Design review of a minibinder against an Xre family protein

The binder covers a largely hydrophobic, helical surface, edged with charged residues, on an Xre family DNA-binding protein from Desulfovibrionaceae. Every structure and binding outcome described here is a computed prediction, not a measurement.

The target sequence, possibly one domain of the protein, is: MANIHEILGKRIQSLRKKAGLTQLELAEKANLSLKHLGEIERGRGNPTLESLHNLSVALDISLMKLFDLEVDLLTTKVTEELAIDIIQSASPSDKTKILKILTALTE

The starting design, a minibinder of four helices and 88 residues, is: SKELRELLKEVARNPDAPIKLFQALSILINVAAKNDPEKRKKLKEMLNEAFEVALKIVRNDDYSEEEIEELARKFQEIVEAIKEAMKQ

Backbone model:
């Protein structure tokens, strides 16, 4: 299965390198420890919403650019697996809340 | 609706669930609006606006019911557009 944390981490790493920043430099700009940023880039971290916001500000991009994949790079199968994996990676209580929100939104 | 607003408040207090919801919606927008770049851009802008509201809620407890209603409305519009696109 595709791992959304790995996809996000590789995206952050790519953007950091394009900006000419070391991990230490980005971590300092985003108010994160070097260890935490390294874990995020390797897909092993669990970044908070605030951490992702701080990274987007430090990289001078919108948050949606962190998640922005080229549409032609997505196959139907990869997309389905990724969406399912995102929901399933939540704790049982969070998964229930996400599903209840999606249900309420479709009514 | 009151139920949706209460659910959004409950999720906003959670460190992980908002991220997963935003990630899932961003991916679904790419698929749903695959062949309509302007619609895809518009929906992603709406999602980014929803994120900014959610971030304000997560950062402090001084958010208004109007902000929760705005968040719900933006999500409803996004989900309706996804549903419409997925019927094709």
């Amino acid at each position: 299965m595709a791992n959304i944390h790995e996809i996000l981490g590789k995206r952050i790493q790519s953007l950091r390198k394009k900006a000419g920043l070391t991990q230490l430099e980005l971590a300092e700009k985003a108010n994160l420890s070097l260890k935490h940023l390294g874990e995020i880039e390797r897909g092993r971290g669990n970044p908070t919403l605030e951490s992702l916001h701080n990274l987007s500000v430090a990289l001078d991009i919108s948050l949606m650019k962190l998640f922005d994949l080229e549409v032609d790079l997505l196959t139907t199968k990869v997309t389905e697996e990724l969406a399912i994996d995102i929901i399933q990676s939540a704790s049982p209580s969070d998964k229930t809340k996400i599903l209840k929100i999606l249900t309420a939104l479709t009514e | 609706s009151k139920e949706l607003r209460e659910l959004l408040k409950e999720v906003a207090r959670n460190p992980d669930a908002p991220i997963k919801l935003f990630q899932a919606l961003s991916i679904l927008i790419n698929v749903a609006a695959k062949n309509d770049p302007e619609k895809r851009k518009k929906l992603k802008e709406m999602l980014n606006e929803a994120f900014e509201v959610a971030l304000k809620i997560v950062r402090n407890d001084d958010y208004s019911e109007e902000e929760i209603e705005e968040l719900a409305r933006k999500f409803q519009e996004i989900v309706e557009a996804i549903k419409e696109a997925m019927k094709q």

Each candidate is built on the baseline, the best design so far, and compared with it. Its mutations, always in the binder, carry forward only if it becomes the new baseline.

The first candidate changes L to M at position 21 and A to F at position 24, in helix 2. L21 rests on target I101, while A24 only grazes target I86. The pair is predicted to be harmless but no better, so the baseline stays. M21 keeps the old contact, and F24 reaches target A83, I86 and L102. Contacts lost in helix 1 may offset that gain.

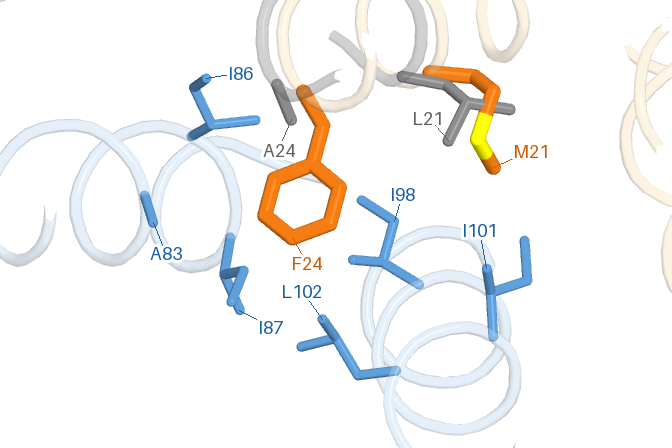
L to M at position 21 and A to F at position 24 near target A83, I86, I101 and L102, with old side chains gray, new ones orange and target residues blue. In every panel, a dashed line is a polar contact in that particular model; a bond that most other predictions lack is treated as absent in the text.

Next come L to F at position 7, in helix 1, and F to R at position 51, in helix 3. L7 touches target K100 and I101, and F51 touches target L49, H53 and L63. Predicted affinity decreases, and the binder has no reliable placement. A charge in that mostly nonpolar site at 51 is a plausible cause, though F7 may contribute.

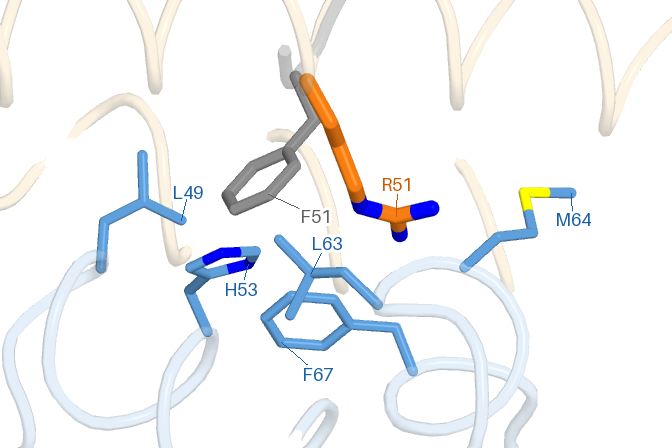
F to R at position 51, with target L49, H53 and L63.

Another candidate combines E to F at position 10, which lies against target K97, with K to R at position 83, in helix 4, which touches target T106 and hydrogen-bonds to its backbone. It underperforms in silico, leaving the binding geometry uncertain. Losing an acid beside a target lysine could be responsible.

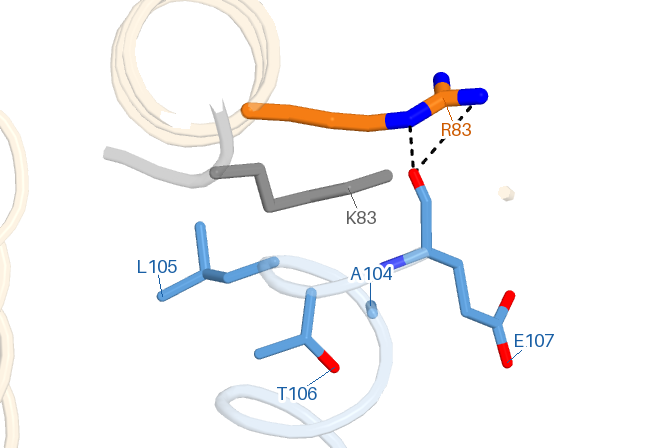
K to R at position 83, with target L105, T106 and E107.

L to M at position 4 comes with L to K at position 55. L4 meets target A104 and L105, and L55 meets target H53. These mutations are expected to hurt, and no trustworthy complex emerges. Lysine may suit the site less well than a hydrophobic residue, but its effect is not isolated.

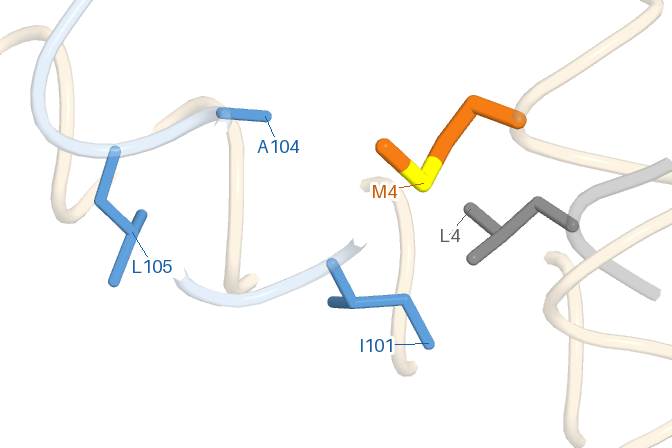
L to M at position 4, with target I101, A104 and L105.

A to E at position 24, the alanine near target I86, is paired with R to S at position 59, which forms a salt bridge with target E50. The candidate is predicted to bind more weakly, with no dependable pose. Either an acid among hydrophobic residues or the missing salt bridge could explain this.

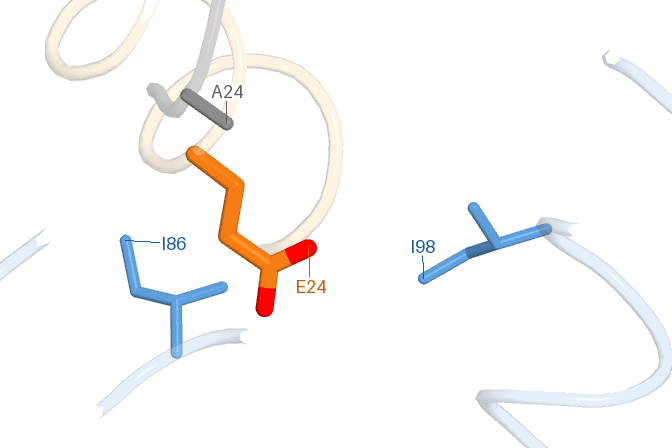
A to E at position 24, with target I86 and I98.

The next pair is E to Q at position 10, beside target K97, and Q to E at position 23, against target F67 and I86. Together they are predicted to be harmful, and the placement becomes unclear. Both keep roughly their shape, which points to charge: an acid leaves a lysine's side, and another appears in nonpolar surroundings.

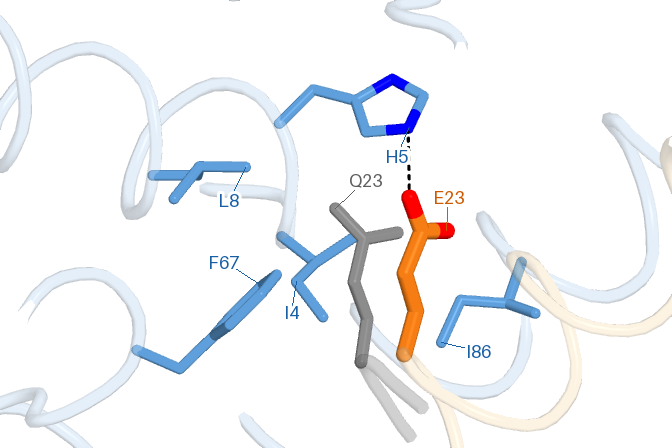
Q to E at position 23, with target I4, L8, F67 and I86.

L to K at position 4 is then tested with F to R at position 51. The leucine contacts target A104 and L105, and the ring contacts target L49, H53 and L63. Predicted affinity decreases, without a credible arrangement of the chains. Both mutations trade hydrophobic contact for a charge that is probably costly to bury.

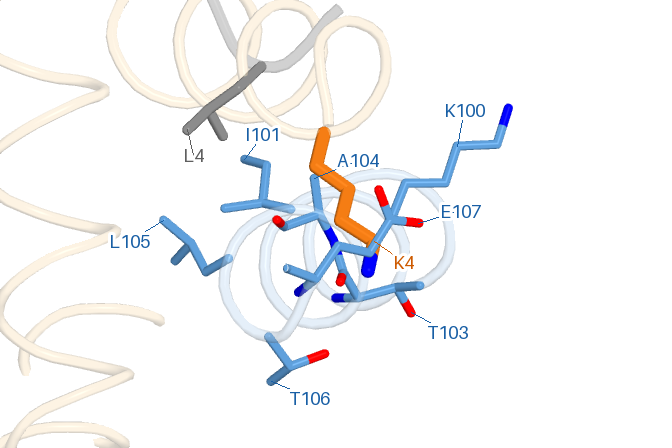
L to K at position 4, overlaid on the baseline's pose, with target I101, A104 and L105.

One candidate changes L to T at position 47, L to F at position 55, F to M at position 75 and K to E at position 83. The old residues touch target M64, H53, L105 and T106, respectively. Predicted affinity is essentially unchanged, and the baseline stands. T47 and M75 keep their partners, F55 adds target L49, and E83 loses the hydrogen bond and most of its contact. These sites may be tolerant, or gains and losses may cancel.

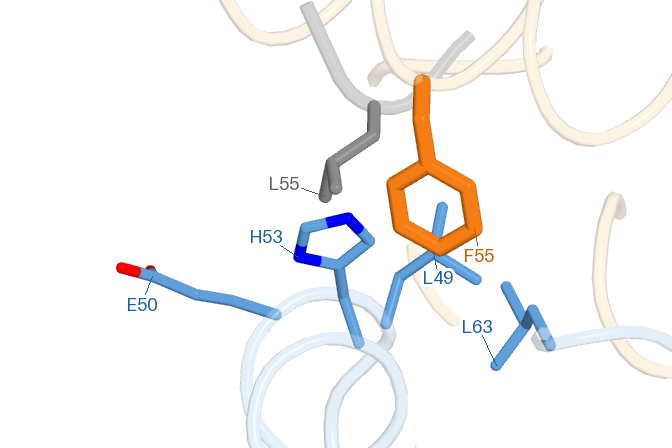
L to F at position 55, with target L49, E50, H53 and L63.

D to Q at position 16 alters an acid close to target D94, while F to Q at position 51 alters the ring against target L49, H53 and L63. The combination underperforms in silico and cannot be placed with confidence. Relieving like charges ought to be benign, so suspicion falls on the lost ring, a feature shared with both R51 candidates.

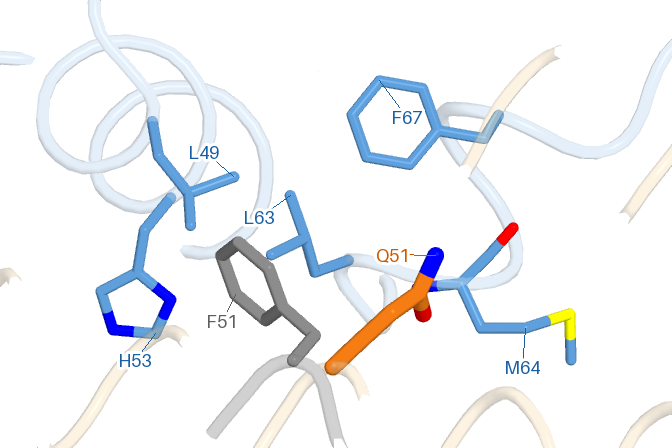
F to Q at position 51, with target L49, H53, L63 and F67.

Q to F at position 23 is tested alone, replacing the glutamine against target F67 and I86. It is predicted to be helpful and becomes the baseline. F23 keeps those partners and adds target I4, I7, L8 and L69. The ring appears to fill a hydrophobic pocket, which would also explain why glutamate might fit poorly.

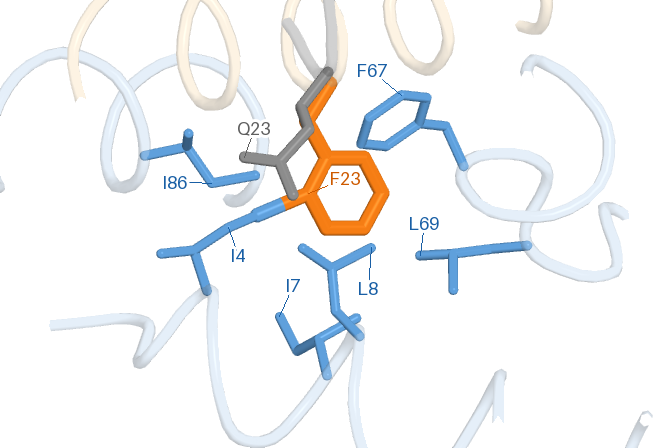
Q to F at position 23, with target I4, I7, L8, F67, L69 and I86.

The following candidate changes P to A at position 18, K to R at position 20, N to K at position 30 and E to D at position 65. P18 touches target L49; K20 touches target I4, I86, S89 and A90; N30 touches target V71; and E65 has no lasting partner. It is predicted to bind more tightly, so all four carry forward. R20 hydrogen-bonds to target S89 and the backbone of target I86. K30 forms a salt bridge with target D68 and a hydrogen bond to the backbone of target L69. A18 keeps its contact, and D65 still has none. The new polar bonds are the likeliest reason, though no mutation can be credited alone.

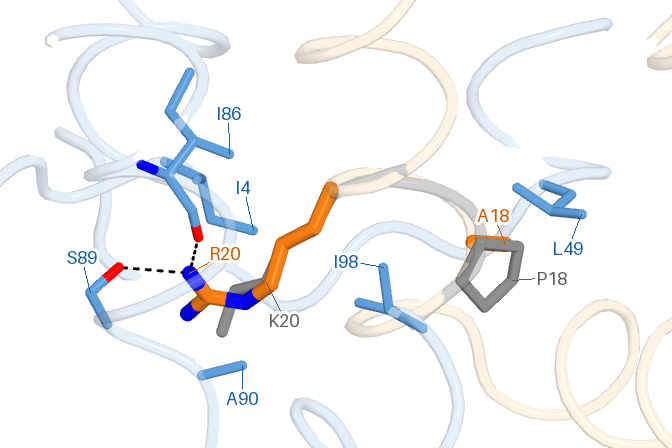
K to R at position 20 and P to A at position 18, with target I4, L49, I86, S89 and A90.

F to D at position 23 is combined with L to K at position 55. Here F23 sits among target I7, L8, F67, L69 and I86, and L55 touches target L49 and H53. Predicted affinity decreases sharply, and no reliable pose remains. Aspartate probably underfills the pocket while burying a charge, and K55 may add to the damage.

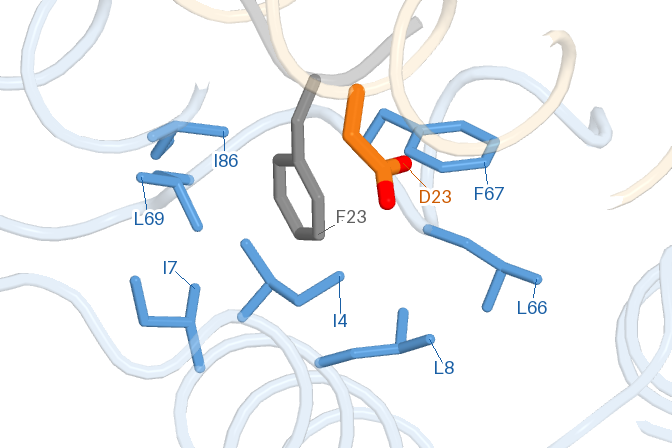
F to D at position 23, overlaid on the baseline's pose, with target I7, L8, F67, L69 and I86.

V to L at position 31 enlarges a side chain that meets target T76, T79 and E80. The mutation is predicted to be harmless, without displacing the baseline. Leucine finds the same partners, so its extra bulk seems to add little on this polar patch.

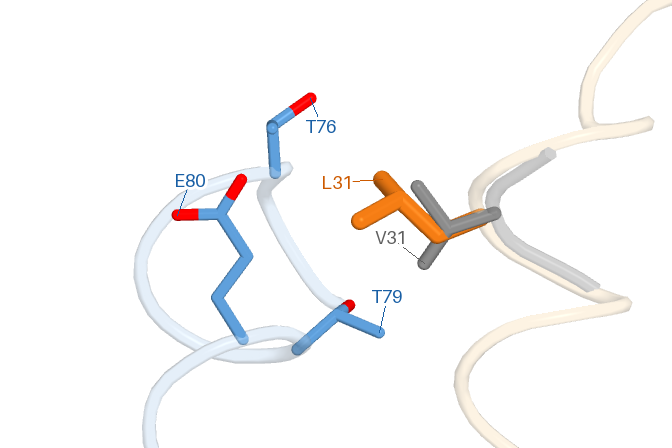
V to L at position 31, with target T76, T79 and E80.

Next are S to A at position 26 and F to Y at position 51. S26 touches target F67 and hydrogen-bonds to its backbone, while F51 now contacts target L49, L63 and F67. This candidate outperforms the baseline in silico and replaces it. A26 keeps the contact without the bond, and the salt bridge from binder K44 to target D68 disappears. Y51 retains its partners and gains a hydrogen bond to the backbone of target L49. Unlike arginine or glutamine, tyrosine adds polarity while preserving the ring, a likely advantage, although A26 may share the credit.

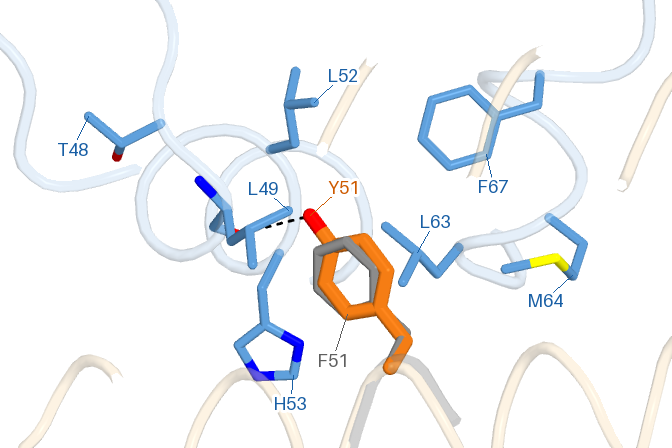
F to Y at position 51, with target L49, L63 and F67.

Q to E at position 76 accompanies K to R at position 83. Q76 touches target L105 and hydrogen-bonds to its backbone, and K83 touches target T106. Predicted affinity holds steady, and neither is adopted. Both contacts survive, but E76 loses the hydrogen bond. Tolerance of R83 here suggests that F10 was the problem in their earlier pairing, although the baseline has since changed.

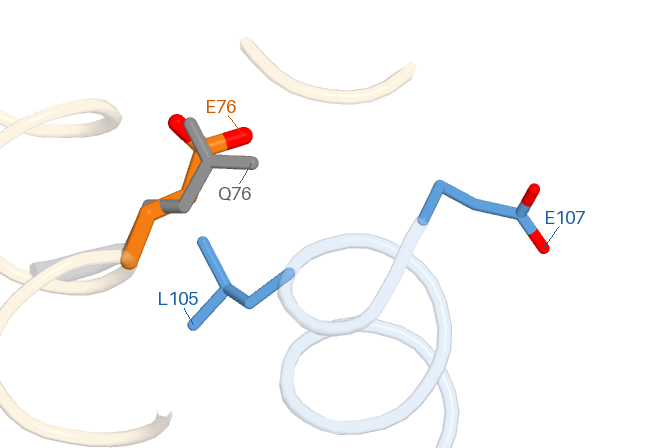
Q to E at position 76, with target L105 and E107.

P to D at position 15, at the start of helix 2, comes with K to R at position 34, in a loop. P15 touches target T48, and K34 only brushes target T76. The pair is expected to help and is kept. D15 retains its contact and hydrogen-bonds to the backbone of target L49, R34 remains marginal, and the salt bridge from binder K44 to target D68 returns. Aspartate readily accepts bonds from exposed backbone amides, making D15 the likelier, though unproven, contributor.

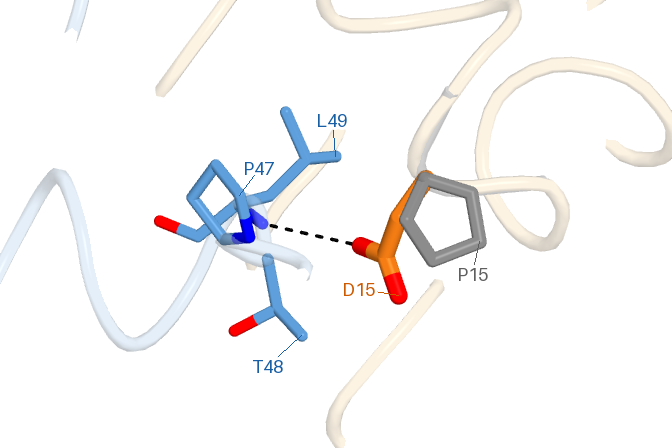
P to D at position 15, with target P47, T48 and L49.

That candidate is the best overall, with a confidently modelled interface and far stronger predicted binding than the start. It carries D15, A18, R20, F23, A26, K30, R34, Y51 and D65.

Its sequence is: SKELRELLKEVARNDDAAIRLFFALAILIKVAARNDPEKRKKLKEMLNEAYEVALKIVRNDDYSDEEIEELARKFQEIVEAIKEAMKQ

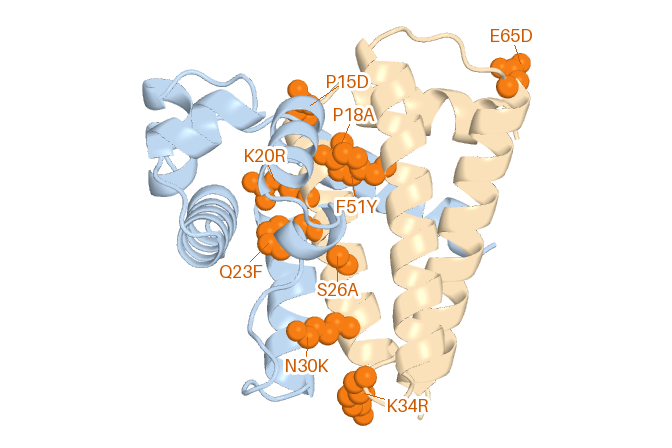
The final complex, with the target pale blue, the binder pale orange and side chains that differ from the start as orange spheres.

The predictions favor a hydrophobic center anchored by aromatic residues. The clearest case is phenylalanine at binder position 23, in the pocket around target I4, I7, F67, L69 and I86. Position 51 appears to need a ring against target L49, L63 and F67, with tyrosine also reaching the backbone. Nonpolar residues at binder positions 7, 8, 11 and 21 cover target I101.

Around that center, the favored designs supply polar partners: binder D15 for the backbone of target L49, R20 for target S89 and the backbone of I86, and K30 for target D68 and D72. They also retain binder E10 against target K97 and R59 against target E50. Extra bulk at binder positions 24 and 31 brings no predicted gain. The predictions argue against acids at 23 or 24, lysine at 4 or 55, and losing the ring at 51, though each warning comes from paired mutations.